Mutating a minibinder against a DUF458 domain-containing protein

The target, a DUF458 domain-containing protein: MLWRKFSGEPIHLPIKEAVETAIKNETAAGNKLKVCIGTDSQVKGQETEFATVIVFLREGHGGFMYINNDKTRQKYSIKERMLVEVAKSIEIAYELCHLFTTYDVDMEVHADINTNPQFKSNDALREAMGYILGMGFAFKAKPEAFASSSCANKVVN

The starting design, a 76-residue minibinder: MSLKEKYEKTLKKIKNDIKTGKLDLPEKQKDFFLLLALLIRMDAGNQINDEEFIKGLKEIIELVEEFKKAFKKQNQ

A model of the two together, with the target as the first chain:
């Protein structure tokens, strides 16, 4: 699994080591971090491409991110793709959560739950998703879910 | 195995794990996501109607609440 910076520069370390290094460097520079993890996807011909991002926000100014793209020929309905996006973000969150606890870094998962509010089933689906997400992590949905709706979206298009 | 059979199997697994105190949070969250994915597939394939889909979603929510209560009690 290959991660990269927004610039395109590849990250050759295992992601856990890269994230720990980033946290240490930012702390040494006097920055307090919040980390947001999100995933978005796009269908491109016969493939679906997912981008998962780890967004590092500095309190008061700026940020940077690490990006992983994944491609599959698996077919998904719109609702299924939303679930896969969330599942990919949660997988990364679980891989890194001990690290964030160790360094007292706030972390949250972003989910762009973009459903049509005209249907009762969409509200119930959003609620069920929120209950499952809330089992393990703080999360944000649209419009505050910028890691998925803005950051990951930019890097799949 | 049919989507309905997979759904029932996953549902049974989650209920049994709650009953027997097998409350590994990452594993159970994955199980709940799988359960939800199966329900969505049944809906997309017209194997259940909108009323049945909403009922299934509410049952999942109730089961998540049962898990959370058991998890909190085990970790007090």
């Amino acid at each position: 699994m290959l991660w990269r910076k927004f610039s395109g520069e590849p990250i050759h370390l295992p992601i856990k080591e890269a994230v720990e290094t980033a946290i240490k460097n930012e702390t040494a520079a006097g920055n307090k971090l919040k980390v947001c993890i999100g995933t978005d996807s796009q269908v491109k011909g016969q493939e679906t491409e997912f981008a998962t991002v780890i967004v590092f926000l500095r309190e008061g100014h700026g940020g940077f991110m690490y990006i992983n793209n994944d491609k599959t020929r698996q077919k998904y309905s719109i609702k299924e793709r939303m679930l896969v996006e969330v599942a990919k973000s949660i997988e990364i969150a679980y891989e890194l959560c001990h690290l964030f606890t160790t360094y007292d870094v706030d972390m949250e998962v972003h989910a762009d739950i973009n459903t049509n509010p005209q249907f009762k089933s969409n509200d119930a689906l959003r609620e069920a998703m929120g209950y499952i997400l809330g089992m393990g992590f703080a999360f944000k949905a649209k419009p505050e879910a910028f890691a998925s709706s803005s950051c990951a979206n930019k890097v799949v298009n | 195995m049919s989507l309905k059979e997979k759904y029932e199997k996953t549902l049974k697994k989650i209920k049994n794990d709650i009953k027997t105190g097998k409350l590994d949070l990452p594993e159970k969250q994955k199980d709940f996501f799988l359960l939800l994915a199966l329900l969505i597939r049944m809906d997309a394939g017209n194997q259940i109607n909108d009323e049945e889909f909403i009922k299934g979603l509410k049952e999942i929510i109730e089961l998540v609440e049962e898990f959370k209560k058991a998890f909190k009690k085990q970790n007090q």

The site was a largely helical surface where the target's Leu83, Ile90, Leu125, Met129, Ile132 and Met135 formed a nonpolar patch, bordered by Tyr94, Tyr131, Lys79 and Glu80. The binder covered it with helices 2 and 3. Every structure and outcome described here was predicted by computer, and none was tested experimentally. Each round mutated the best design so far, called the parent.

Round 1. L25R, in helix 2, made no appreciable difference to the prediction. Leu25 had rested against the target's Met135, whereas arginine only grazed Met135 and Tyr94. The leucine contact apparently contributed little, and the starting design remained the parent.

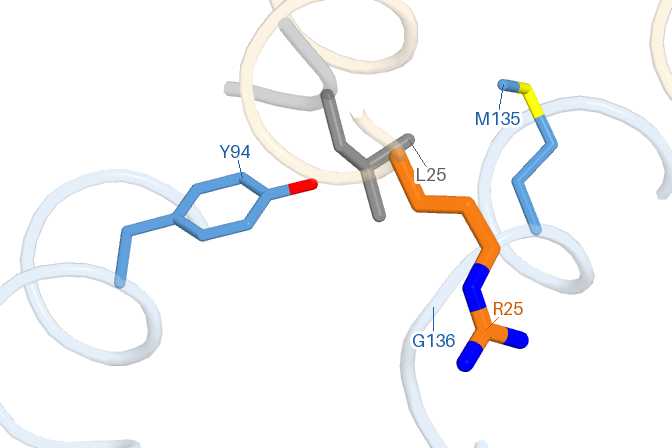
L25R beside the target's Tyr94, Met135 and Gly136, with the old side chain in gray, the new one in orange and target residues in blue. Dashes in these pictures mark polar contacts in a single prediction; the text follows the consensus of the predictions, so the two can differ.

Round 2. Q29I/I40M, both in helix 2, also came out about even and was not kept. Ile29 still touched the target's Tyr94 and Met135 but could not make glutamine's hydrogen bonds to Tyr94 and the backbone of Ile132 and Leu133. Met40 met the same target residues as Ile40, while the binder's Leu57 left the target's Ala128. Either both mutations were mild or their effects cancelled.

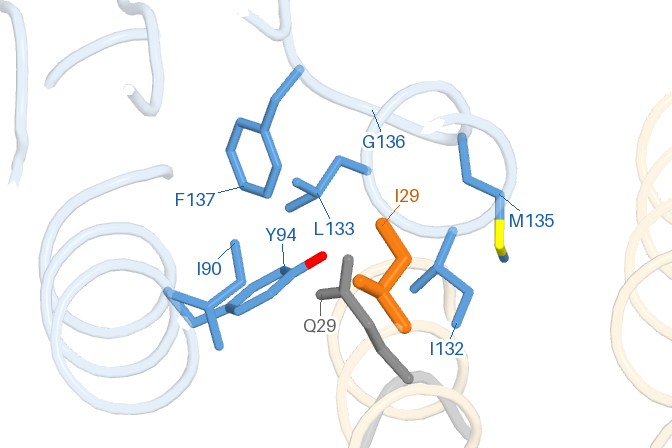
Q29I with the target's Tyr94, Ile132, Leu133 and Met135.

Round 3. F33Y, in helix 2, was predicted to be neutral, leaving the parent unchanged. Like phenylalanine, tyrosine lay against the target's Leu83, Val86, Ile90, Met129 and Ile132, although it lost Leu133. The shared aromatic ring probably preserved the fit, with no evident benefit from the hydroxyl.

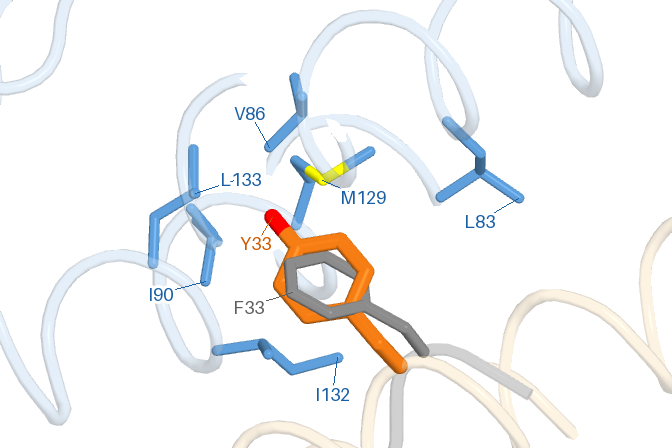
F33Y among the target's Leu83, Val86, Ile90, Met129, Ile132 and Leu133.

Round 4. I40K, in helix 2, caused a large predicted loss. Ile40 had nestled against the target's Lys79, Leu83 and Leu125, and the variant could not be placed reliably. A positive charge was probably unwelcome between leucines and close to another lysine.

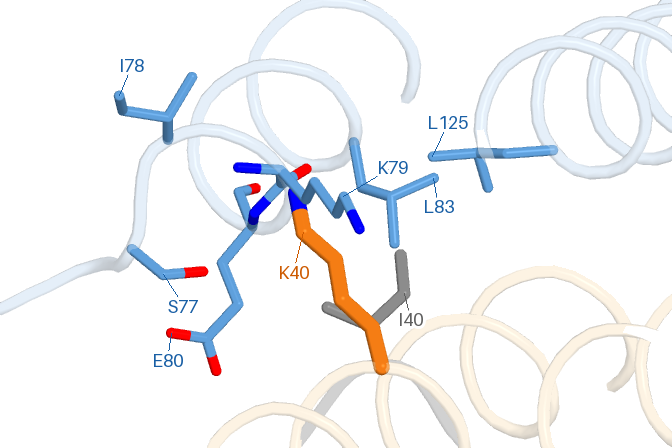
I40K laid onto the parent's pose, near the target's Lys79, Glu80, Leu83 and Leu125.

Round 5. K28F/L36M/E65L, spanning helices 2 and 3, brought a large predicted loss. In the parent, Lys28 skimmed the target's Met135, Leu36 sat among Leu83, Leu125, Met129 and Ile132, and Glu65 leaned on Tyr131. The variant had no dependable pose, so there were no new contacts to show which mutation was responsible.

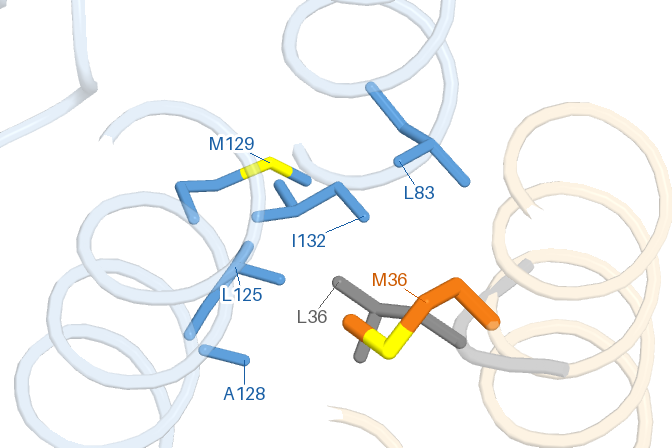
L36M with the target's Leu83, Leu125, Met129 and Ile132.

Round 6. With F32Q/L36A, in helix 2, the predicted loss was again large. Phe32 had covered the target's Ile132 and Met135, one helical turn from the binder's Leu36. Making one polar and the other small plausibly stripped away too much nonpolar surface, though the variant's placement was too uncertain to confirm this.

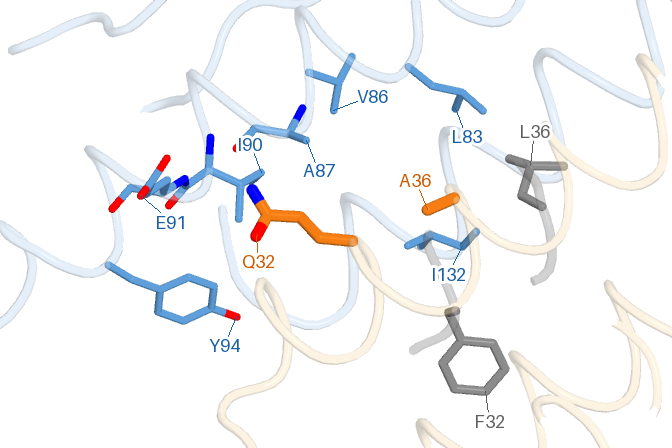
F32Q/L36A laid onto the parent's pose, with the target's Leu83, Ile90, Tyr94 and Ile132.

Round 7. L25V/D43Y/I61Y, across both interface helices, gave a predicted loss. Val25 made no lasting contact. Tyr43 replaced the salt bridge to the target's Lys79 with a hydrogen bond and packing against Lys79 and Leu83. Tyr61 kept the target's Tyr131 but lost Glu127 and Ala128. The binder also shifted, its Lys30 taking over from Pro26 and Gln29 at the target's Tyr94, and no single mutation could be blamed.

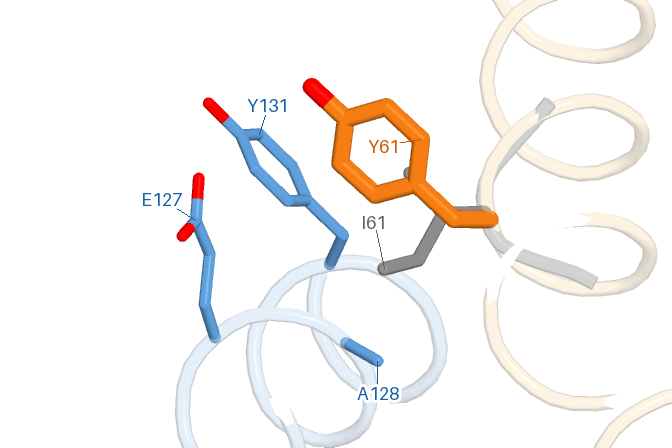
I61Y near the target's Glu127, Ala128 and Tyr131, with the parent laid onto the new pose.

Round 8. L25Y, in helix 2, produced a large predicted gain and became the parent. Tyrosine kept leucine's packing against the target's Met135 and added a hydrogen bond to that residue's backbone, which a leucine side chain cannot make. The binder moved as well: Pro26 and Gln29 left the target's Tyr94 and met Thr101 and Phe137 respectively, while the binder's Lys30 hydrogen-bonded to the Tyr94 backbone. The gain probably reflected both the new bond and this wider resettling.

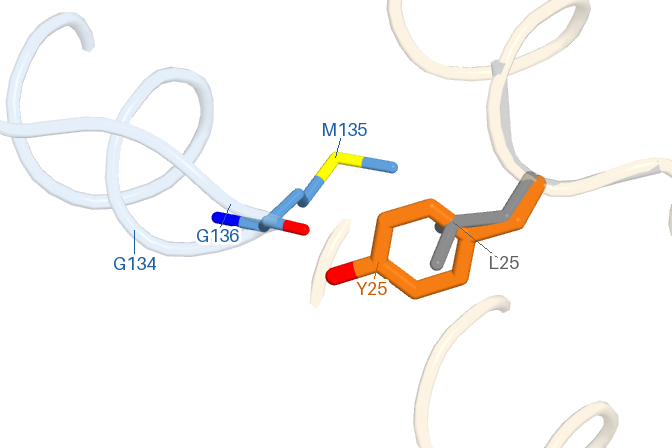
L25Y near the target's Gly134, Met135 and Gly136, with the earlier binder laid onto the new pose.

Round 9. K30E/L57R led to a large predicted loss, with no trustworthy pose. In helix 2, Lys30 had engaged the target's Tyr94 and Cys97, and in helix 3, Leu57 had lain against Ala124 and Leu125. Reversing the first residue's charge or bringing a charge into the second's nonpolar contact could each have done the damage.

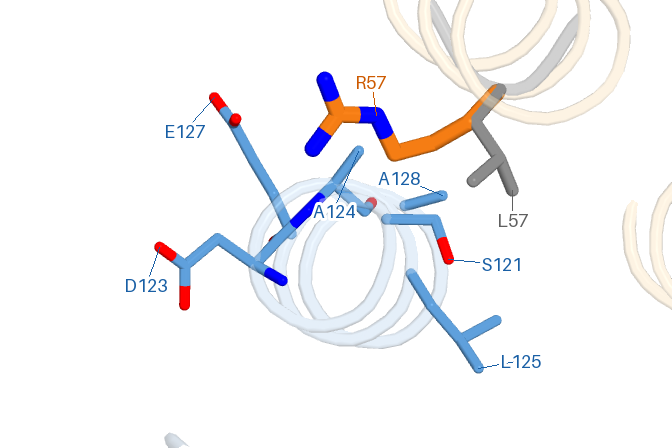
L57R laid onto the parent's pose, near the target's Ser121, Ala124, Leu125 and Ala128.

Round 10. K30Q alone was a large predicted loss. Glutamine merely brushed the target's Tyr94, giving up lysine's backbone hydrogen bond and its contact with Cys97. The binder's Pro26 and Gln29 returned to Tyr94, suggesting that the arrangement reached in round 8 had partly come undone.

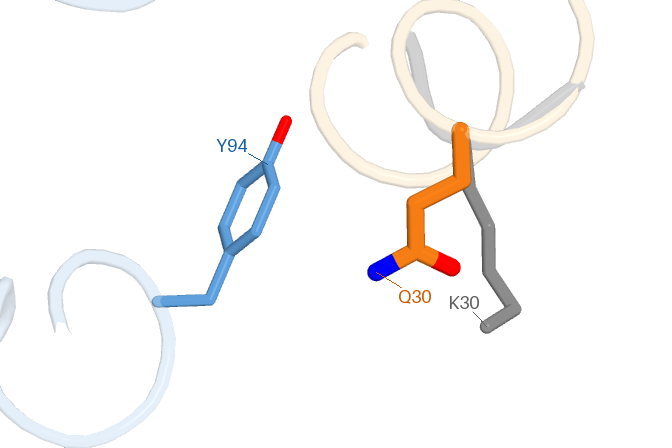
K30Q beside the target's Tyr94, with the parent laid onto the new pose.

Round 11. A37R/R41H/D43S, all in helix 2, suffered a large predicted loss. His41 lost arginine's salt bridge to the target's Glu91, and Ser43 lost aspartate's bridge to Lys79. Arg37 formed its own bridge to Glu91, which alanine had scarcely reached. The new ion pair apparently could not compensate, although the separate effects were unknown.

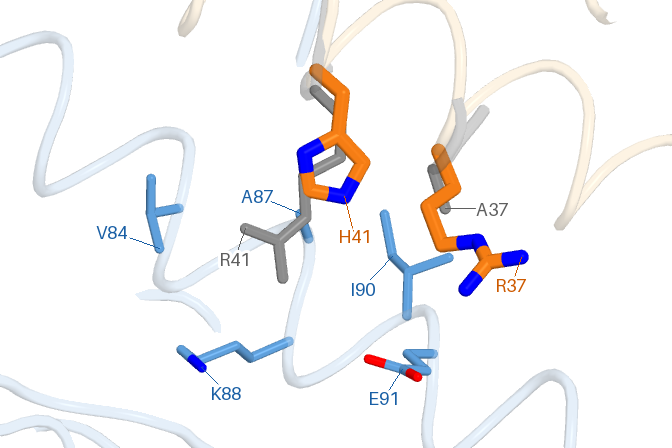
A37R/R41H with the target's Ala87, Lys88, Ile90 and Glu91.

Round 12. K30Q/I54E/E65K yielded a predicted gain, and all three mutations were carried forward. This time Gln30 kept the hydrogen bond to the target's Tyr94 backbone and packed against Tyr94, Cys97 and also His98. In helix 3, Glu54 and Lys65 touched the same target residues as their predecessors, Ser121 and Tyr131, while the binder's Gln29 lost Phe137. Comparison with round 10 implied that one or both helix 3 mutations changed how glutamine fared, but their contacts did not reveal why.

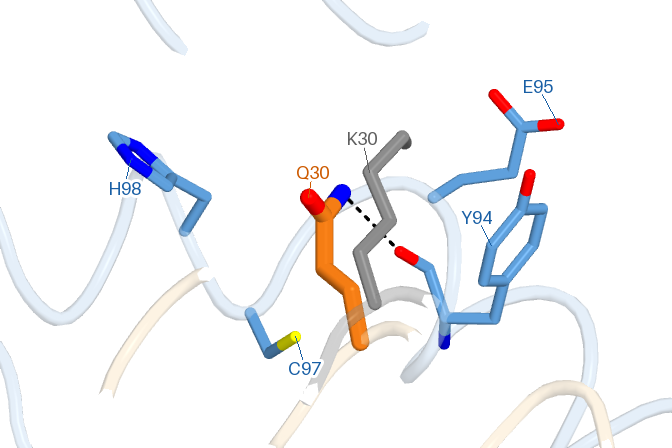
K30Q with the target's Tyr94, Glu95, Cys97 and His98.

Round 13. For L36V/K68L, the prediction was a large loss. In helix 2, Val36 kept the target's Met129 but exchanged Ile90 and Ile132 for Leu83. In helix 3, Leu68 lost lysine's contact with the target's Phe146 and hardly reached Met135. The binder shifted, and its Gln30 came away from Tyr94 and Cys97. Valine, shorter than leucine and less suited to helices, was a plausible cause but was not tested alone.

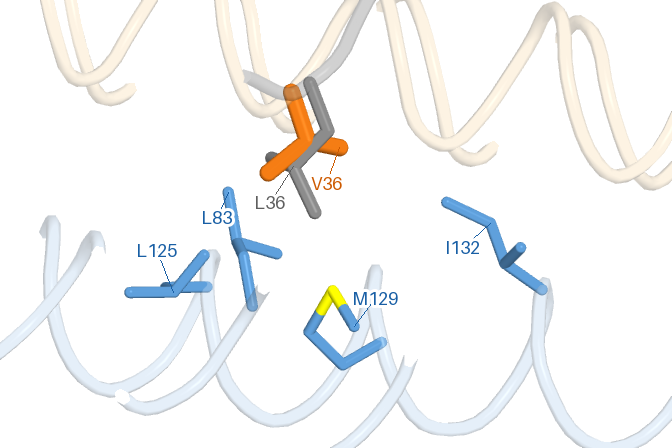
L36V near the target's Leu83, Leu125, Met129 and Ile132, with the parent laid onto the new pose.

Round 14. I40L, in helix 2, left the prediction essentially level and was not adopted. Leucine retained the target's Ala87 and Leu125 and traded Leu83 for Val86. Together with the earlier methionine and lysine variants, this suggested that nonpolar character mattered more here than exact shape.

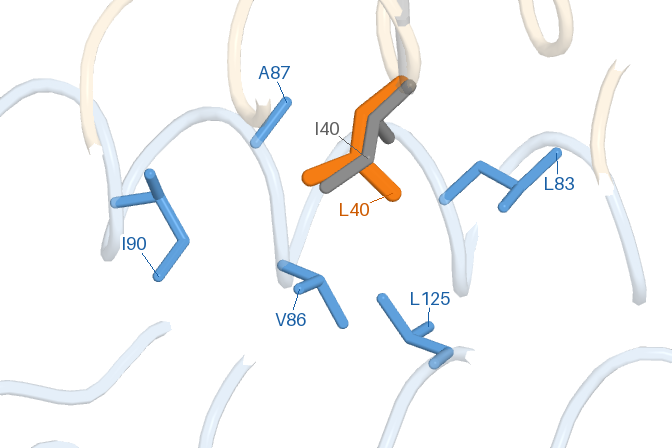
I40L among the target's Leu83, Val86, Ala87, Ile90 and Leu125.

Round 15. P26A/F33M, in helix 2, gave a predicted gain and became the parent. Pro26 had contacted the target's His98, Thr101 and Phe139, whereas alanine only grazed His98. Met33 held on to the target's Ile90, Ala93, Tyr94 and Cys97 but released Met107, Ile132 and Leu133. Meanwhile the binder's Gln29 regained Phe137, and its Gln30 added a hydrogen bond to His98. The less bulky, more flexible pair may have let these neighbours settle better, though neither mutation could be credited alone.

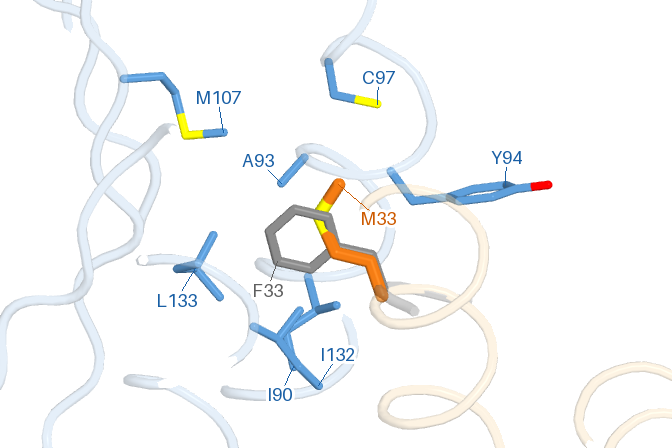
F33M with the target's Ile90, Ala93, Tyr94, Cys97, Met107, Ile132 and Leu133.

Round 16. L34A, in helix 2, resulted in a large predicted loss. Leu34 had pressed against the target's Tyr94, while alanine had no persistent partner. The binder's Gln30 also lost its hydrogen bond to the Tyr94 backbone and its packing against His98. Leucine's modest-looking contact therefore seemed to brace the surrounding interface.

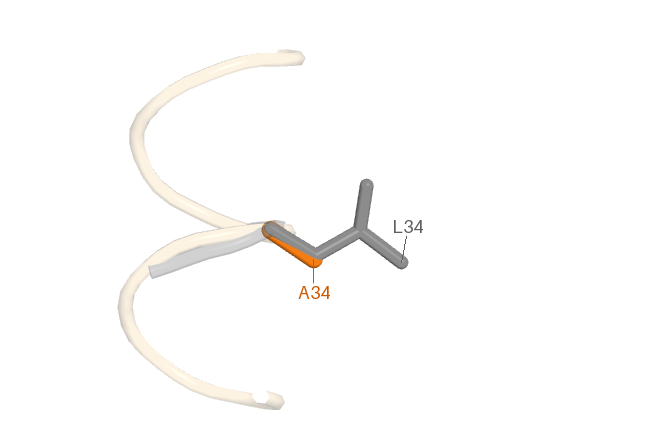
L34A, with the parent laid onto the new pose and no target residue near enough to draw.

Round 17. R41M/N46D/V64I incurred a large predicted loss. In helix 2, Met41 gave up the salt bridge to the target's Glu91. In the following loop, Asn46 had hydrogen-bonded to the target's Glu80, whereas aspartate bonded to Gln74 and put a like charge near Glu80. In helix 3, Ile64 added the target's Ile132 to valine's contacts. The pose shifted and the binder's Gln30 lost its hydrogen bonds. Poorer charge matching was a reasonable, though unproven, explanation.

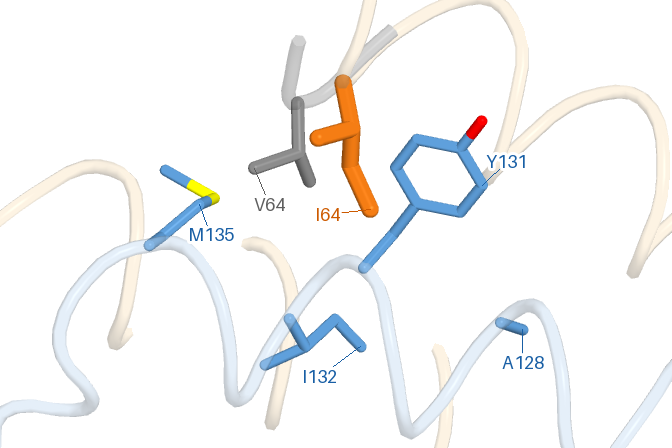
V64I with the target's Ala128, Tyr131, Ile132 and Met135.

The best design came from round 15 and carried L25Y/P26A/K30Q/F33M/I54E/E65K. It represented a large predicted gain over the start, and its interface was modelled with confidence.

Its sequence was: MSLKEKYEKTLKKIKNDIKTGKLDYAEKQQDFMLLLALLIRMDAGNQINDEEFEKGLKEIIELVKEFKKAFKKQNQ

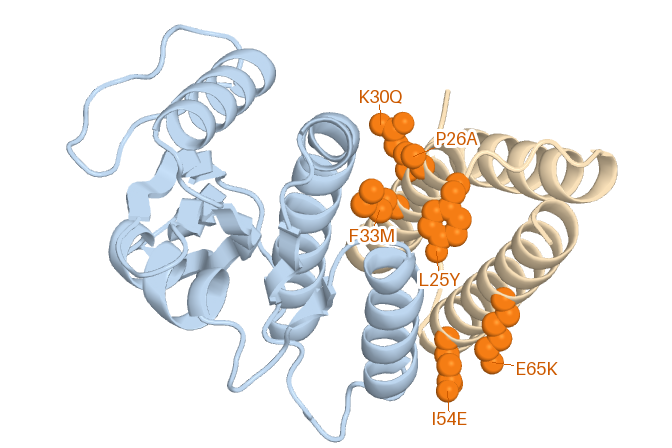
The final complex, with the target in pale blue, the binder in pale orange and the side chains that differ from the start as orange spheres.

The predictions favored a binder with a nonpolar centre and well-placed polar groups around it. The clearest single improvement was Tyr25, which both packed against the target's Met135 and hydrogen-bonded to its backbone. The binder's Phe32, Met33, Leu36 and Ile40 covered the central patch, with Leu34 against the target's Tyr94. Positions 33 and 40 accepted several sizeable, mostly nonpolar side chains. From helix 3, Leu57, Ile61 and Val64 extended the nonpolar cover along the target's helix from Ala124 to Met135.

Around this centre, the favored design used Gln29 and Gln30 for hydrogen bonds to the target's backbone, although Gln30 was favored only in the company of I54E/E65K. The binder's positive Arg41, negative Asp43 and neutral Asn46 matched the target's Glu91, Lys79 and Glu80 respectively. The predictions argued most directly against putting lysine at binder position 40 or trimming Leu34 to alanine. Less certainly, since those mutations came in groups, they argued against replacing the binder's Leu36, making position 32 polar, charging position 57, removing the salt bridges at 41 and 43, or placing an acid beside the target's Glu80.